# Nanobody design against a beta-lactamase hydrolase domain-containing protein

Target, from Stutzerimonas nitrititolerans: MDIPIVRHDDAFATTGQLCLHDLDRVVAAGFRSILCNRPDGEGGAEQPGSEALSVRAEQLGLAFAYLPIPSVDVGEDEVRAFARVLELLPKPVLAFCRTGRRSSRLHERYLADFTSYAAPRVQESAC

Starting nanobody (both chains numbered sequentially): QVQLVESGGGLVQAGGSLRLSCAASGNISSLYVMGWYRQTPGSQRELVATIPRYRGGEAGNTNYVDSVKGRFTISGDNAKNTVYLQMSSLKPEDTAVYYCNLEQIGSGSGYSDDYWGQGTQVTVSS

All structures were computed, and every gain, loss or tie in binding was a prediction rather than a measurement.

## CDR1 and CDR3 at the target's Leu88 helix

The first mutant combined p.Ser30Trp and p.Leu31Asp in CDR1 with p.Pro52Leu in CDR2, and ranked far below the starting nanobody. No reliable pose emerged. Ser30 had hydrogen-bonded to the backbone of target Phe64, Pro52 had rested on target Leu88, and Leu31 had lain against target Ala65, Val85, Leu88 and Leu89. A carboxylate in that hydrophobic patch was plausibly costly, although no swap was isolated.

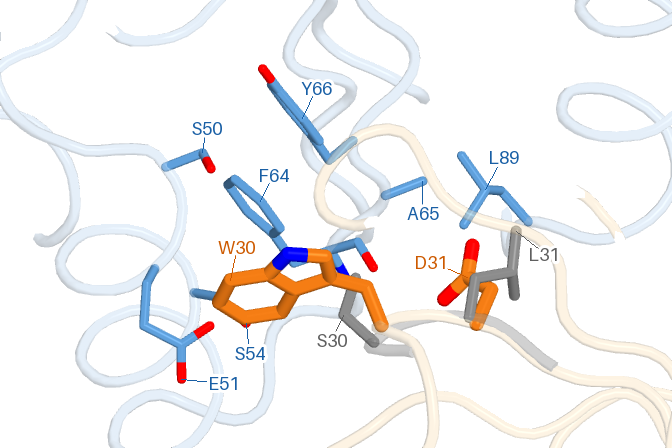
Swaps p.Leu31Asp and p.Ser30Trp, overlaid on the earlier pose near target Phe64, Ala65 and Leu89, with old side chains gray, new ones orange and target residues blue. Throughout, dashed lines are the polar contacts of just the one model drawn; only those that persist from model to model count as bonds in the text.

The CDR3 swap p.Ile105Val ranked higher and became the working design. Isoleucine had contacted target Leu88, whereas valine, one carbon smaller, met target Arg84. Ser30 moved its hydrogen bond from the target backbone at Phe64 to Tyr66, and Arg55 gained a backbone hydrogen bond with target Phe64 and contact with target Ser54. The smaller side chain may have let the loops settle more comfortably.

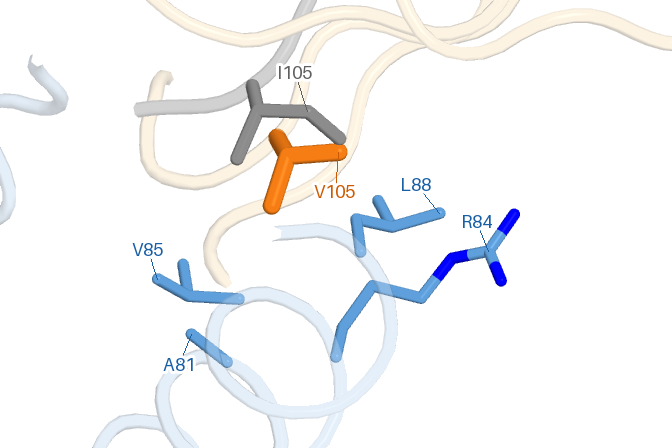
Swap p.Ile105Val beside target Ala81, Arg84, Val85 and Leu88.

## The CDR2 loop and the CDR3 edge

A mutant carrying p.Tyr32Asn, p.Gly57Leu and p.Ser107Gly, one in each CDR, was strongly disfavored by the calculation. Gly57's backbone hydrogen bond with target Gly61 disappeared, and leucine found no lasting partner. Position 32 stayed off the target, while Gly107 only grazed target Tyr66. The pose shifted and Leu31 lost target Ala65 and Val85, suggesting a disturbance well beyond the swapped sites.

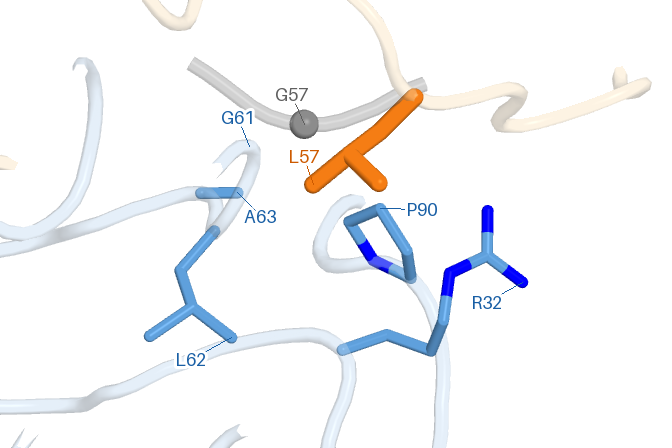
Swap p.Gly57Leu near target Gly61, Leu62 and Ala63.

Together, p.Leu31Trp, p.Arg55Lys and p.Tyr111Phe ranked much lower, leaving the complex without a dependable model. Arg55 in CDR2 had formed a salt bridge with target Glu51 and a hydrogen bond to target Ser54; lysine kept the charge but had fewer hydrogen-bonding options. Phenylalanine lacked the hydroxyl of CDR3's Tyr111, which had hydrogen-bonded to target Glu78, and tryptophan may have crowded Leu31's patch. Their shares could not be separated.

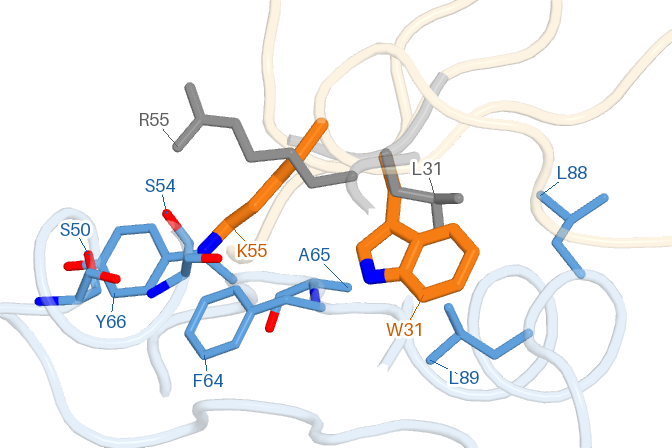
Swaps p.Leu31Trp and p.Arg55Lys on the earlier pose, near target Ser54, Phe64, Ala65 and Leu88.

On its own, p.Gly57Leu ranked far lower than the working design. Its placement on the target was uncertain. Glycine tolerates backbone angles that leucine does not, so in this sequence background CDR2 may have struggled to keep the shape that bonded to target Gly61.

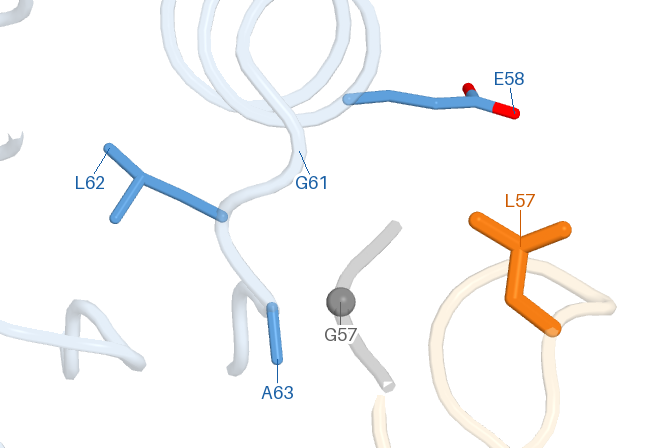
Swap p.Gly57Leu on the earlier pose, beside target Glu58, Gly61, Leu62 and Ala63.

The calculation disfavored p.Ser107Gly as a single swap. Serine had made no persistent contact, and glycine gained a backbone hydrogen bond with target Tyr66. However, the pose moved: Ser30's bond returned from target Tyr66 to Phe64, Tyr54 left target Leu89, and Arg55 lost its backbone bond to target Phe64. The new bond apparently did not pay for the rearrangement.

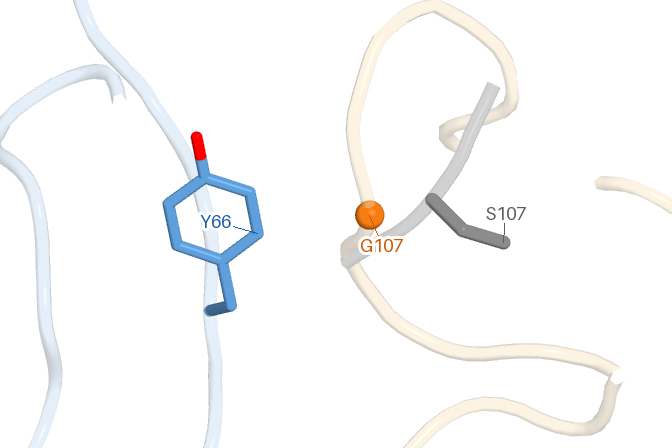
Swap p.Ser107Gly near target Tyr66, with the old binder overlaid on the new pose.

With p.Pro52Leu, p.Gly110Arg and p.Tyr111Gly, the mutant ranked much lower. It could not be placed convincingly. Pro52 and Gly110 had only brushed target Leu88 and Asp77, respectively, while Tyr111 had covered target Leu67, Asp77, Glu78 and Ala81. Removing that ring, relocating a flexible glycine in CDR3 or enlarging position 52 could each have contributed.

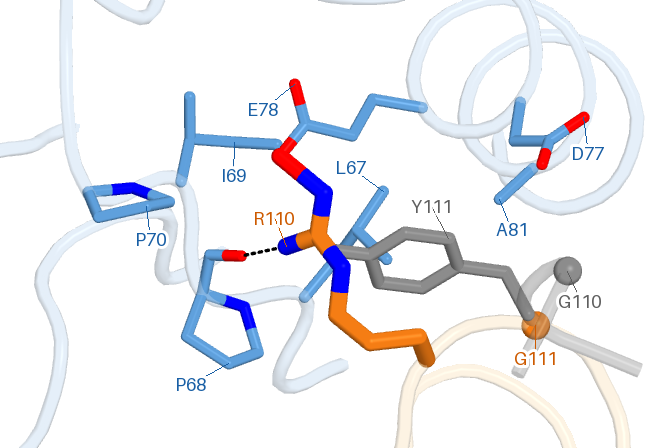
Swaps p.Tyr111Gly and p.Gly110Arg near target Leu67, Pro68, Asp77 and Glu78.

## Side chains around target Leu88 and Ala63

The swap p.Val105Tyr was heavily disfavored, and no trustworthy pose was found. Valine had sat against target Arg84, and a large aromatic ring probably did not fit beside that helix. This agreed with valine's advantage over isoleucine.

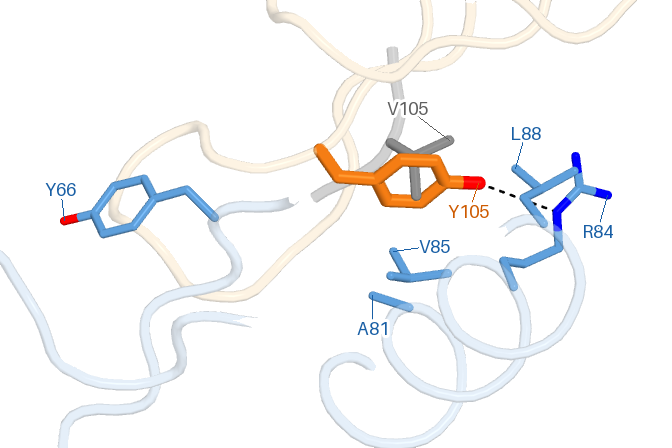
Swap p.Val105Tyr beside target Arg84, Val85 and Leu88.

The combination of p.Tyr32Ala, p.Pro52Val and p.Ser107Gly ranked lower. Val52 made fuller contact with target Leu88 than proline had, Ala32 remained out of contact, and Gly107 skimmed target Tyr66, Leu67 and Pro68. Meanwhile Tyr111 lost its packing against target Glu78 and Ala81, and Arg55 its backbone bond to target Phe64. Since p.Ser107Gly had been disfavored alone, it may have accounted for the drop.

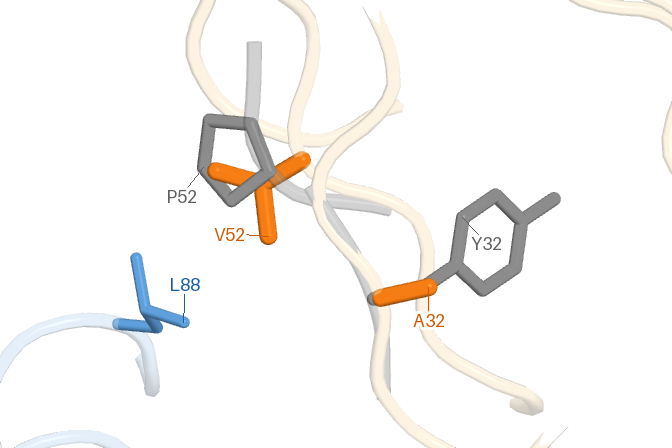
Swaps p.Pro52Val and p.Tyr32Ala with target Leu88.

In CDR2, p.Tyr54Lys ranked far lower. Tyrosine had spanned target Ala63, Leu89 and Pro90, but lysine reached only Ala63. The pose shifted, and the backbone bonds from Arg55 to target Phe64 and from Gly57 to target Gly61 were lost. A flexible, charged side chain seemed a poor substitute for a ring on this nonpolar surface.

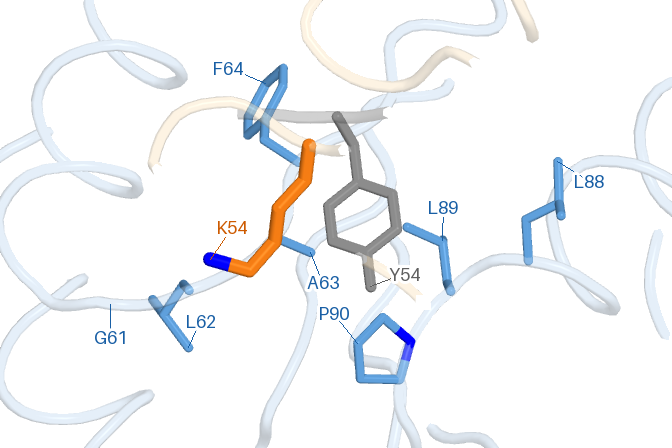
Swap p.Tyr54Lys near target Ala63, Leu89 and Pro90.

The mutant with p.Leu31Phe, p.Val33Leu and p.Gly56Leu was strongly disfavored and had no well-defined binding position. In CDR1, Leu31 and Val33 had both leaned on target Leu88, while Gly56 in CDR2 had lightly touched target Glu58, Leu62 and Ala63. Every swap added hydrophobic bulk, so crowding was a reasonable, unproven explanation.

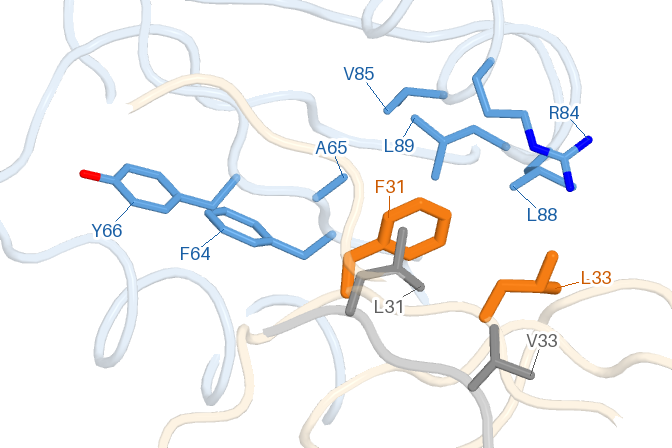
Swaps p.Leu31Phe and p.Val33Leu near target Ala65, Val85, Leu88 and Leu89.

Combining p.Leu31Asp, p.Val105Thr and p.Tyr111Asn put the mutant far below the working design. No credible complex was modelled. Polar groups replaced Leu31 on the target's hydrophobic patch, Val105 at target Arg84, and Tyr111 over target Leu67 and Ala81. The cost of burying them, particularly the aspartate, may have been too high.

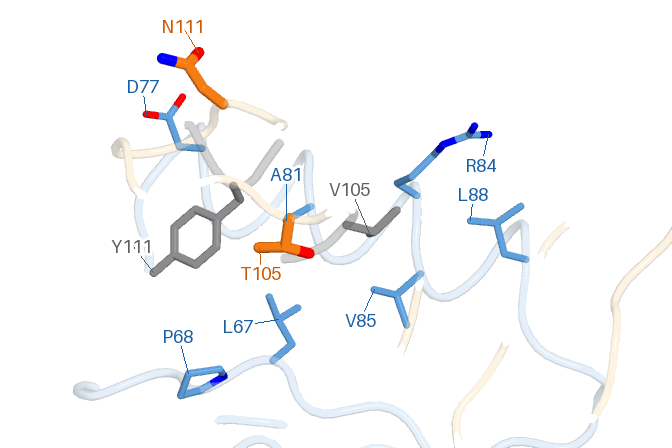
Swaps p.Tyr111Asn and p.Val105Thr on the earlier pose, near target Leu67, Ala81 and Arg84.

The swap p.Tyr54Ile ranked lower. Like lysine, isoleucine kept target Ala63 but missed Leu89 and Pro90, and the same two CDR2 backbone bonds disappeared. Its milder penalty suggested that hydrophobicity helped here, but could not replace tyrosine's reach.

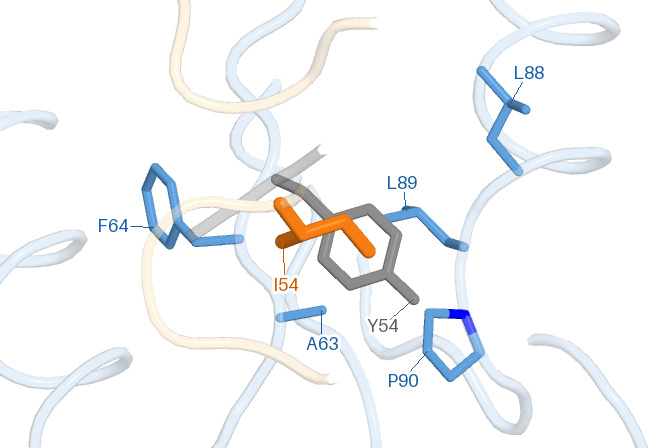
Swap p.Tyr54Ile near target Ala63, Leu89 and Pro90.

## The flanks at target Gly61 and Glu78

A mutant joining p.Pro52Val and p.Gly57Leu in CDR2 with p.Ser109Arg in CDR3 was favored by the calculation, and all three swaps entered the working design. Val52 firmed up the contact with target Leu88. Leu57 traded glycine's backbone bond for packing against target Glu58, Gly61, Leu62 and Ala63, and Tyr54 gained a hydrogen bond to the backbone of target Leu88. Arg109, like serine, had no stable partner.

Because p.Gly57Leu had been strongly disfavored alone, its effect appeared to depend on the accompanying swaps. Val52 may have reshaped CDR2 to accommodate it, but no mutant separated that from an effect of Arg109.

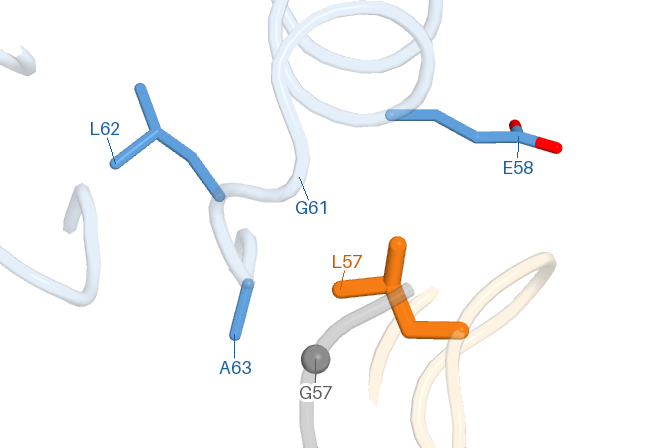
Swap p.Gly57Leu beside target Glu58, Gly61, Leu62 and Ala63, with the old binder overlaid on the new pose.

The CDR3 swap p.Tyr111Lys ranked about level with the new working design and was not kept. Tyrosine had lain against target Leu67, Glu78 and Ala81, with hydrogen bonds to Glu78 and the Pro68 backbone. Lysine held none of these, while Val105 gained target Val85. The contacts did not explain the tie, which suggested that the ring was dispensable in this background.

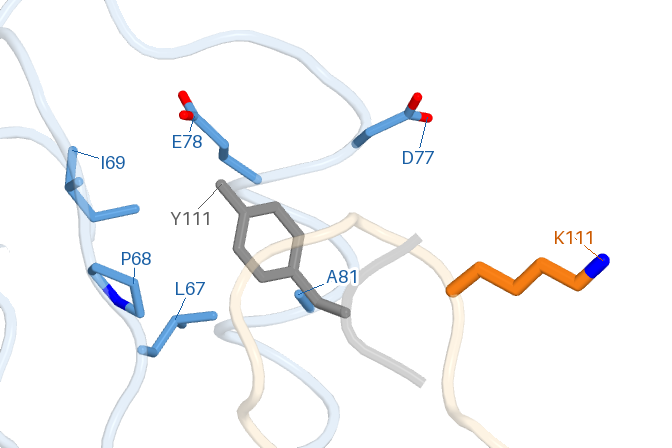
Swap p.Tyr111Lys near target Leu67, Pro68, Glu78 and Ala81.

The swaps p.Leu31Met, p.Leu57Tyr and p.Tyr111His together ranked far lower. Met31 retained target Ala65, Leu88 and Leu89 but lost Val85. Tyr57 only skirted target Arg32, Glu58, Gly61 and Leu62, in place of leucine's close packing, and His111 made no sustained contact. Since lysine had shed the contacts at 111 without penalty, positions 31 and 57 were the likelier causes.

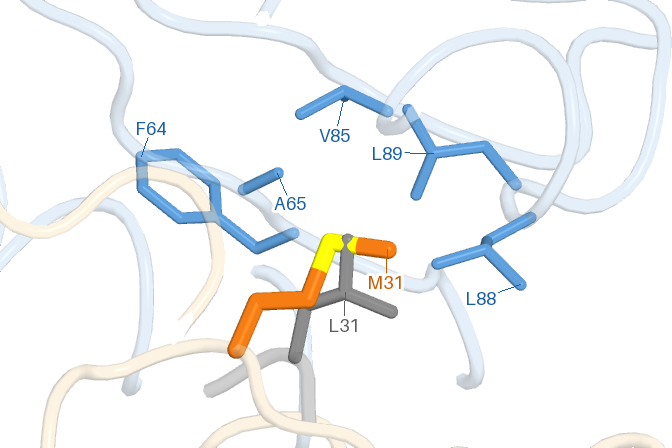
Swap p.Leu31Met near target Ala65, Val85, Leu88 and Leu89.

## The whole interface

The best design carried p.Pro52Val, p.Gly57Leu, p.Ile105Val and p.Ser109Arg. It ranked far higher than the start, with a confidently predicted interface.

Final sequence: QVQLVESGGGLVQAGGSLRLSCAASGNISSLYVMGWYRQTPGSQRELVATIVRYRGLEAGNTNYVDSVKGRFTISGDNAKNTVYLQMSSLKPEDTAVYYCNLEQVGSGRGYSDDYWGQGTQVTVSS

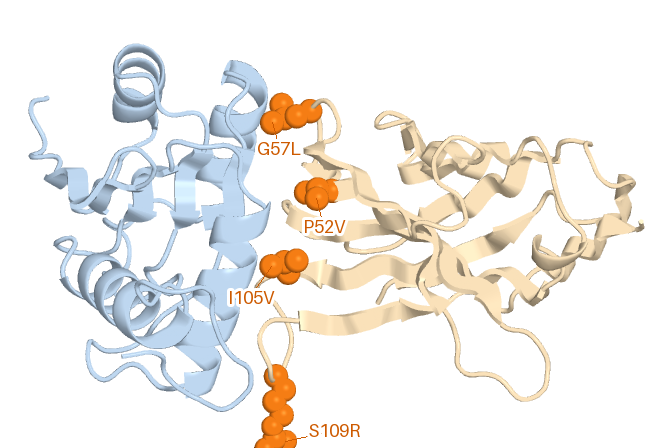
The final complex, with the target pale blue, the binder pale orange and side chains that differ from the start as orange spheres.

The predictions favored modest aliphatic side chains around target Leu88: binder Leu31, Val33, Val52 and Val105. Position 105 gave the clearest evidence, with valine preferred to isoleucine and tyrosine strongly disfavored. Every mutant that replaced Leu31 ranked far lower, though always alongside other swaps.

In CDR2, the calculation preferred tyrosine at 54, reaching from target Ala63 to Pro90. Leucine at 57, against target Glu58 and Gly61 to Ala63, was favored only in company with Val52 and Arg109.

The best design also kept salt bridges from binder Arg55 to target Glu51 and from binder Glu103 to target Arg84, plus Ser30's hydrogen bond to the target Phe64 backbone, although none was tested alone. Tyr111 contacted the target broadly, yet lysine ranked similarly there.

The predictions argued against extra bulk or charge on the Leu88 patch, lysine or isoleucine at 54, and glycine at 107.